Student: The target is an ASCH domain-containing protein from the Parcubacteria group: MNTHTLHLNSSPFNKILDGLKTIESRLNDEKRRGFSVGDQLIFINRENGAEIQSTIIALHHFPSFTNLFFNLPNEKFGGESFEVLLQEINQFYSSEDEKCWGVVGIEFKINSHSI

The starting nanobody, numbered sequentially, is: EVQLVESGGGLVQPGGSLRLSCAASGRISSTYNMAWFRQAPGQEREFVAGINRIGDKLLYADSVRGRFTNSRDNSKNTLYLQMNSLRAEDTAVYYCAAIAPDVNIRERTTGGKTYWGQGTLVTVSS

Here is the predicted structure of the unmutated complex.
Amino acid sequence: MNTHTLHLNSSPFNKILDGLKTIESRLNDEKRRGFSVGDQLIFINRENGAEIQSTIIALHHFPSFTNLFFNLPNEKFGGESFEVLLQEINQFYSSEDEKCWGVVGIEFKINSHSI
Amino acid sequence: EVQLVESGGGLVQPGGSLRLSCAASGRISSTYNMAWFRQAPGQEREFVAGINRIGDKLLYADSVRGRFTNSRDNSKNTLYLQMNSLRAEDTAVYYCAAIAPDVNIRERTTGGKTYWGQGTLVTVSS
Repeated sequence: MNTHTLHLNSSPFNKILDGLKTIESRLNDEKRRGFSVGDQLIFINRENGAEIQSTIIALHHFPSFTNLFFNLPNEKFGGESFEVLLQEINQFYSSEDEKCWGVVGIEFKINSHSI
Repeated sequence: EVQLVESGGGLVQPGGSLRLSCAASGRISSTYNMAWFRQAPGQEREFVAGINRIGDKLLYADSVRGRFTNSRDNSKNTLYLQMNSLRAEDTAVYYCAAIAPDVNIRERTTGGKTYWGQGTLVTVSS
């Protein structure tokens, strides 16, 4: 069992906290290829340092972000429309990167913490 | 076996409209993404429009966006392509395809299971 960290802006972070977002989408680059189901995944809010601890419950592999968002339910990504999801992700990743690495939908469940 | 039968092609003037249909056999609406491709003489098949398994997400090639509308009727197991504002460059044989979710919807290749119809000719000419 390994532990991984991902940084998020406040908006997607809060959607995770509220239970609205249960899949995070990324290039299936070398870091993500080290992820396994059952691993711990800690989300860190870039703006205030808050953390959410979660467990990876599924890894959904696709050849492109288009295929990922085409085949997985919108509500698992925080409720944005398919068109908005694509527009946002295409600002950060090129089609060459997608062809090189593929993409992964990282499905997770928030952990309950003991204090 | 999956079978796809296109219909609705024909001759139309520039600026005109046509509606293509693709009747599918078997249960493909919950298993496959559906797409339209087209092939002009001497060209490779190119992606035109896609619709996901549920039918709530749509993709279009840039050359047709705003003019073509892809839709499906689950009760009839039928895919439709409404083509408006047709241009001479839209002249092609149009193919319906059923494409597995892990195959790139925009590519004409078969990385998993892809089924093709026989095509329907659309000619846009004055």

Tutor: All structures and binding changes here are computed by a model, not measured.

Student: True or false: with L59→M/I105→R, the nanobody is predicted to bind less well than the template, our best design so far and for now the starting one.

Tutor: True, far less well, and no reliable pose emerges. In the template, L59 in CDR2 lies against the target's T66, F70 and F82, while I105 in CDR3 touches F70 and hydrogen-bonds through its backbone to N67. A charged arginine probably suits that oily patch poorly, though methionine may share the blame.

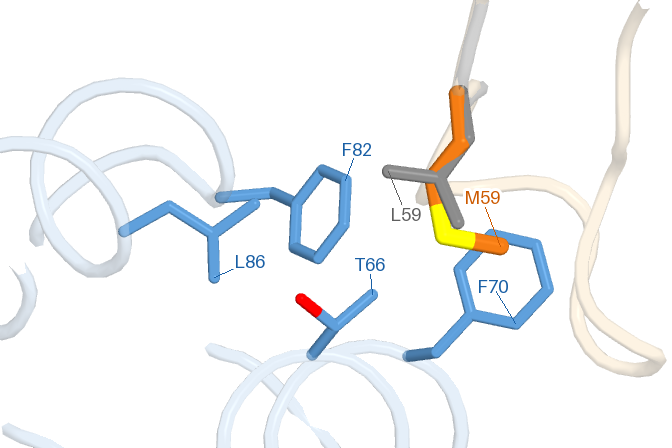
L59→M laid onto the template's pose near target T66, F70 and F82, with the old side chain gray, the new one orange and target residues blue. These views use one predicted model apiece and draw its polar contacts as dashes; a bond that most other predictions lack is treated as absent in the text.

Student: Does I51→T/I105→F improve predicted recognition of the target?

Tutor: No, it is about the same, so the template stays. Binder position 51 only grazes the target's F70 either way. F105 rests on T66 and F70 but lacks the backbone bond to N67, and the binder's L59 loses touch with T66 and F70. The aromatic ring seems to trade one set of contacts for another.

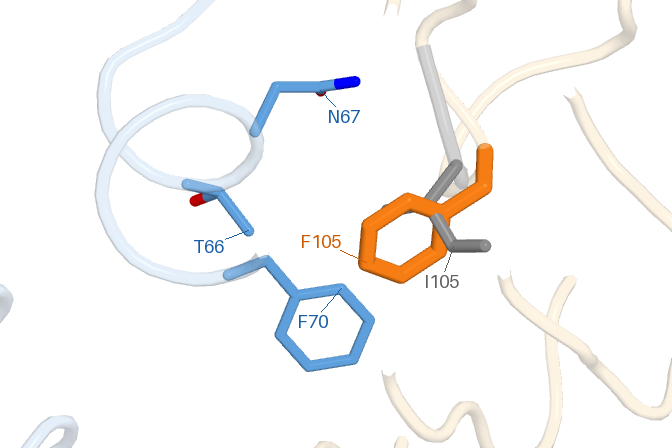
I105→F beside target T66, N67 and F70.

Student: Would swapping the template for N33→V/L59→Q/V103→L improve our hit in the model?

Tutor: No, it is a large setback, with no trustworthy pose. The binder's N33, in CDR1, touches the target's F70 and hydrogen-bonds to N71, a bond valine's side chain cannot make. Glutamine puts a polar group where L59 meets two phenylalanines. V103 bonds to target N67 through its backbone, which leucine could in principle preserve.

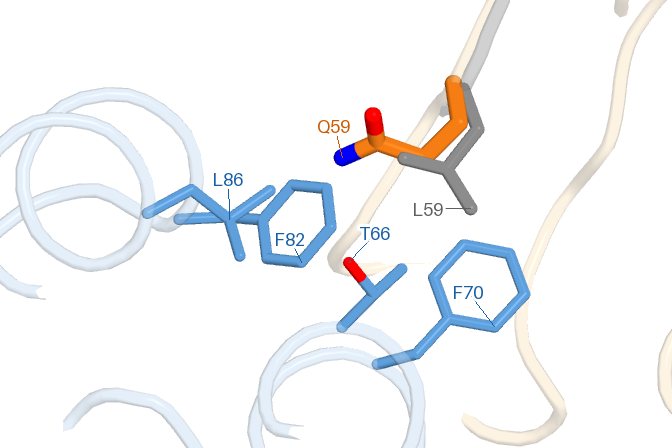
L59→Q laid onto the template's pose near target T66, F70 and F82.

Student: Is G50→S/L59→I/D102→Q predicted to bind worse than the template?

Tutor: Yes, much worse, and its placement is uncertain. The binder's G50 only brushes target F70, and D102 only brushes P63 and N67. L59 has the substantial contacts, so perhaps even isoleucine's different branching fits badly, but the three edits cannot be separated.

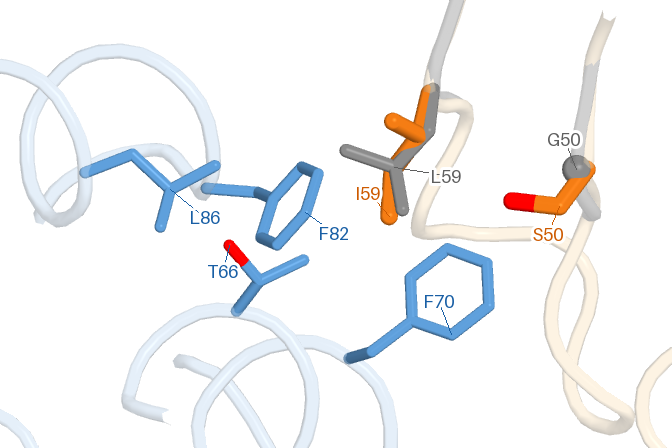
L59→I and G50→S laid onto the template's pose near target T66, F70 and F82.

Student: How does the model rank N33→F/I51→K/P101→V against the template?

Tutor: Far below, without a dependable pose. Phenylalanine cannot replace N33's hydrogen bond to target N71. Valine frees a CDR3 backbone that, with P101, bonds to target N67 and N71. Lysine adds charge at a position that hardly meets the target and may matter more to the nanobody's fold.

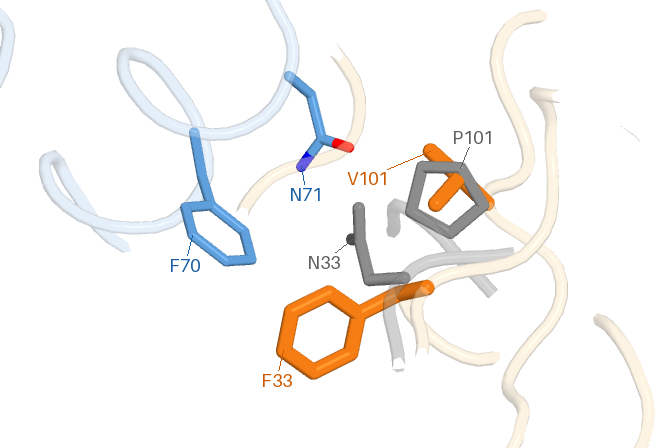
N33→F and P101→V laid onto the template's pose near target F70 and N71.

Student: True or false: N52→T/K57→R/I105→M weakens predicted binding.

Tutor: True, severely, and no convincing pose is found. In CDR2, N52 touches the target's F70 and bonds to its backbone. K57 lies along F70 and F82 and bonds to N74 and the backbones of F69 and L72. Arginine keeps the charge but changes the tip's shape, and threonine has less reach, so this network may be disrupted. Methionine also alters the side chain that position 105 presents to F70.

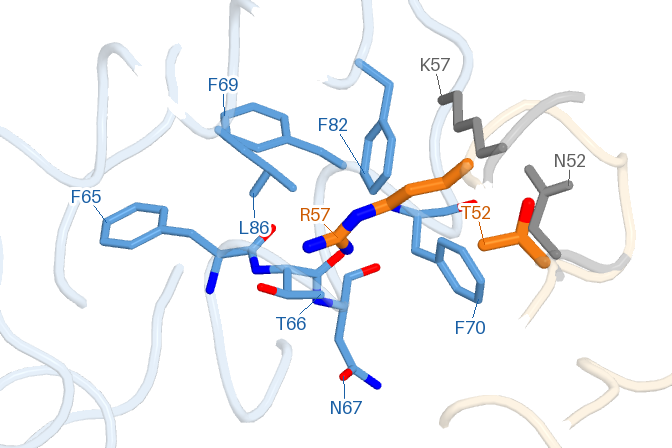
K57→R and N52→T laid onto the template's pose near target F69, F70 and F82.

Student: Does G50→V/R106→Y confer better recognition in the predictions?

Tutor: Yes, recognition improves, and this mutant becomes the template. V50 in CDR2 now presses on the target's F70, which glycine scarcely reached. In CDR3, R106 grazed target T66, whereas Y106 has no stable contact, and the binder's L59 also loses T66. Covering more of the F70 ring is a plausible benefit, but neither edit is tested alone.

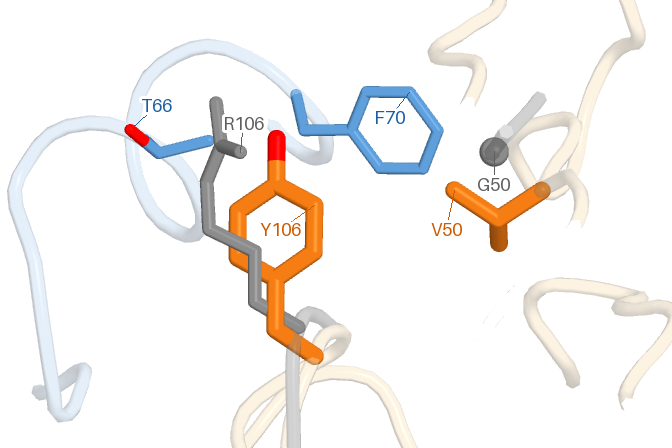
G50→V and R106→Y with target T66 and F70.

Student: Would moving to V50→G/L58→T/Y106→L be a predicted improvement?

Tutor: No, it is a lateral change, and we keep the template. Glycine gives up the close contact with target F70, but the binder's L59 regains T66, which L106 also grazes. Position 58 skims F70 and F82 either way. So valine at 50 appears dispensable, at least alongside these edits.

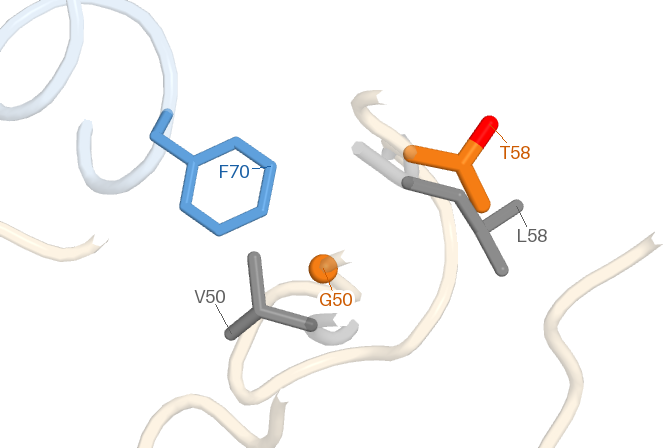
L58→T and V50→G near target F70.

Student: Is N33→R/L59→G/P101→T expected to be a worse binder than the template?

Tutor: Yes, by a wide margin, and it has no reliable pose. Glycine removes the leucine covering the target's F70 and F82, and arginine is much longer than the asparagine that bonded to N71. Threonine may also shift the backbone that meets target N67.

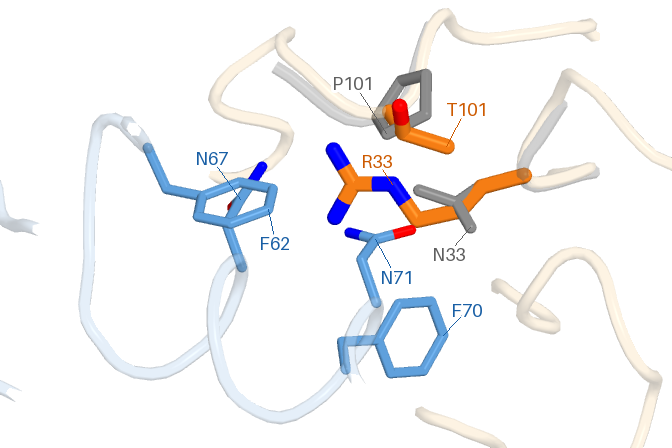
P101→T and N33→R laid onto the template's pose near target N67, F70 and N71.

Student: Where does R53→G/L58→Q/P101→K rank in predicted binding?

Tutor: Level with the template, which stays. Removing R53 from CDR2 loses a hydrogen bond to the backbone of target N71. K101, though, keeps the backbone bond to N67 and lays its side chain against N71, possibly compensating. Q58 remains peripheral. Neither R53 nor P101 looks indispensable.

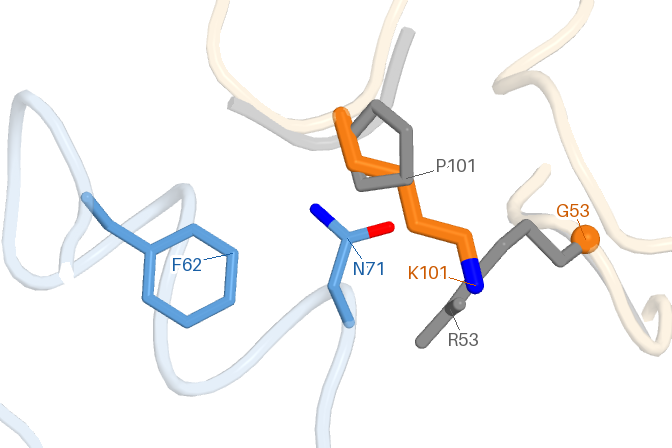
P101→K and R53→G near target F62 and N71.

Student: True or false: with I54→S/L58→T/N104→L, the nanobody is predicted to bind less well.

Tutor: False; it binds better in the model, and all three edits enter the template. In CDR3, N104 only skimmed the target's P63 and N67, whereas leucine settles against P63, a loop proline whose ring offers a nonpolar surface. That is the likeliest explanation, though unproven, since position 54 has no lasting contact and T58 just grazes F70.

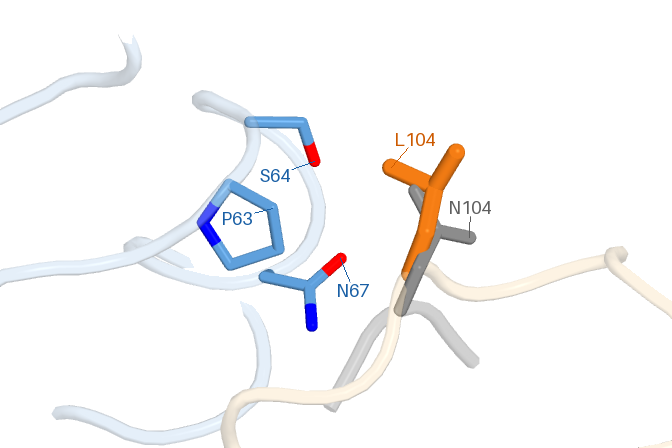
N104→L beside target P63, S64 and N67.

Student: Does P101→W/L104→V improve modelled recognition?

Tutor: No, it worsens greatly. V104 still touches the target's P63, and W101 reaches F62 on a strand. But the backbone bond from position 101 shifts from target N67 to N71, and the binder's I105 loses both its T66 contact and its own bond to N67. The bulky ring may pull CDR3 off these anchors, although valine could contribute.

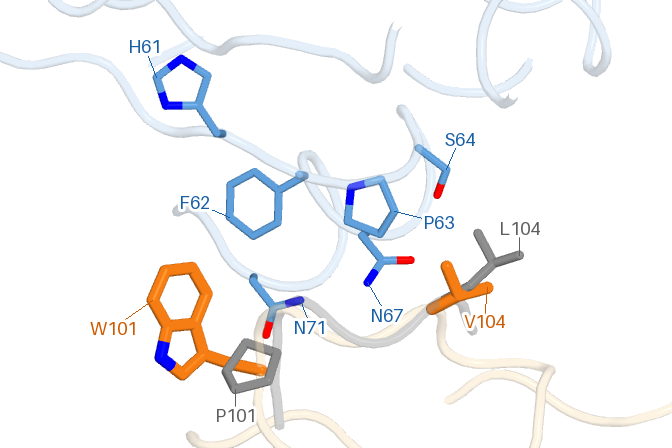
P101→W and L104→V near target F62, P63, N67 and N71.

Student: Would N33→S/P101→I/I105→L give us a better predicted hit?

Tutor: No, a major setback. The shorter S33 hardly reaches the target's F70 and N71, and the hydrogen bond is gone. I101 touches N71 but drops the backbone bond to N67. L105 keeps touching N67 and F70, yet loses T66 and its bond to N67. Polar anchors thus vanish at every edited position, which probably explains the fall.

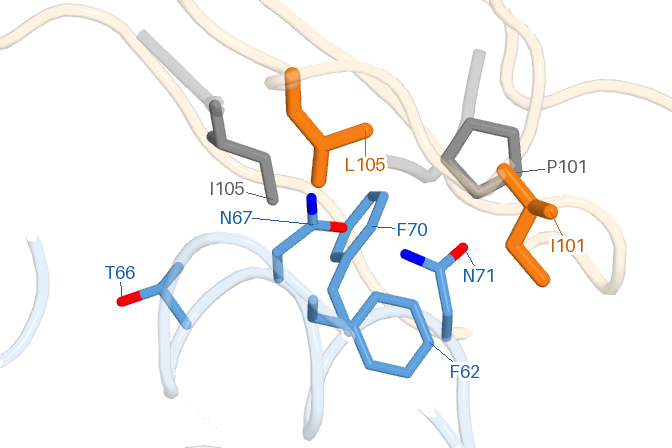
I105→L and P101→I near target T66, N67, F70 and N71.

Student: Is N52→F/I105→L worse than the template in predicted binding?

Tutor: Yes, far worse, with no credible pose. Phenylalanine cannot make N52's side-chain bond to the backbone of target F70, and it may crowd that ring. Leucine at 105 also featured in the previous mutant, where its bond to target N67 was missing, so both edits are suspect.

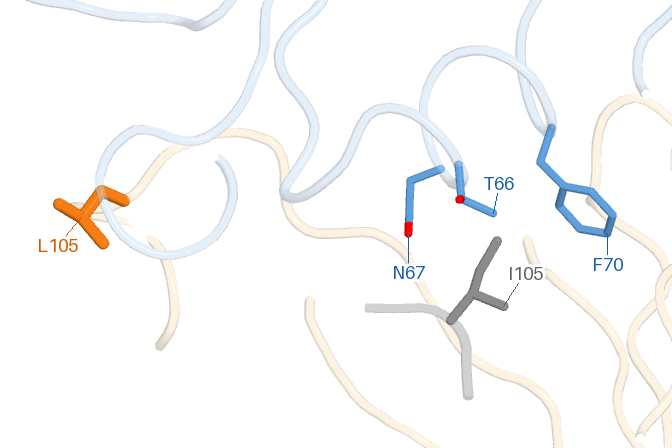
I105→L laid onto the template's pose near target T66, N67 and F70.

Student: How should V50→T/N52→V/L59→R rank, going by the predictions?

Tutor: Far below the template, and its pose is unresolved. All three binder positions touch the target's F70. Threonine and arginine bring polarity to nonpolar contacts, while valine removes the amide suited to bonding with F70's backbone. The chemistry seems mismatched in both directions.

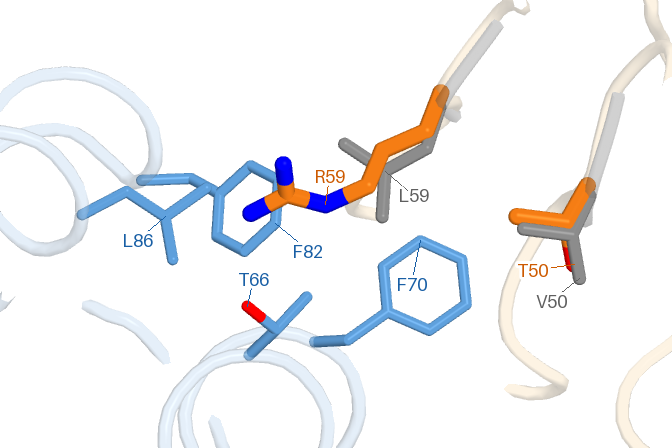
L59→R and V50→T laid onto the template's pose near target T66, F70 and F82.

Student: True or false: M34→E/P101→Q/R108→Y lowers predicted binding.

Tutor: False; it is predicted to bind better and becomes the template. Q101 keeps the backbone bond to target N67, while its side chain lies against N71 and hydrogen-bonds to it, a natural pairing of two amides. Positions 34 in CDR1 and 108 in CDR3 have no stable target contact before or after, so contacts cannot explain any part they play.

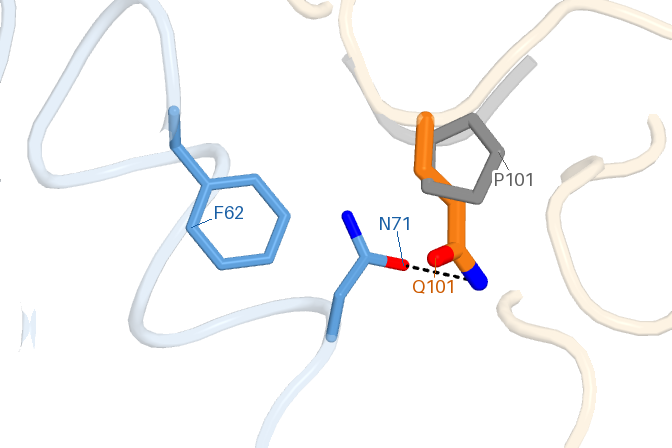
P101→Q near target F62 and N71.

Student: Which design comes out best overall?

Tutor: That one, which carries M34→E/G50→V/I54→S/L58→T/P101→Q/N104→L/R106→Y/R108→Y. It has a confidently modelled interface and is predicted to bind far better than the start: EVQLVESGGGLVQPGGSLRLSCAASGRISSTYNEAWFRQAPGQEREFVAVINRSGDKTLYADSVRGRFTNSRDNSKNTLYLQMNSLRAEDTAVYYCAAIAQDVLIYEYTTGGKTYWGQGTLVTVSS

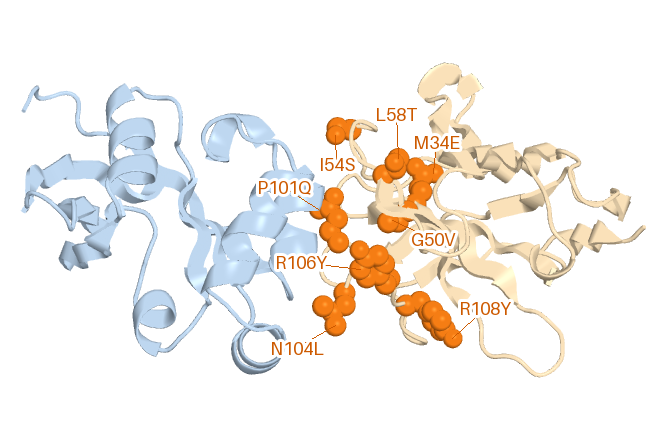
The whole final complex, with the target pale blue, the binder pale orange and side chains that differ from the start as orange spheres.

Student: What does this target want from a binder?

Tutor: The predictions favor surrounding its helical F70. Binder V50, L59 and I105 supply nonpolar side chains there, with L59 also covering F82. N33 and N52 touch the same ring while bonding to target N71 and the F70 backbone, and K57 combines a long nonpolar stem with a tip that can bond to N74 and nearby backbone.

They also favor a CDR3 whose backbone meets target N67 at positions 101, 103 and 105, with leucine at 104 against P63. At 101, long, unbranched polar side chains fare best: glutamine appears in an improved mutant and lysine in a neutral one, while valine, threonine, isoleucine and tryptophan appear only in poor ones. Binder positions 53, 54 and 58 look more forgiving.

Avoid putting charge against the F70 ring or trading the N67 bonds for extra bulk. Every mutant altering binder N33, N52, K57 or L59 is predicted to bind far worse, so the model favors keeping them, although each was changed only alongside other edits.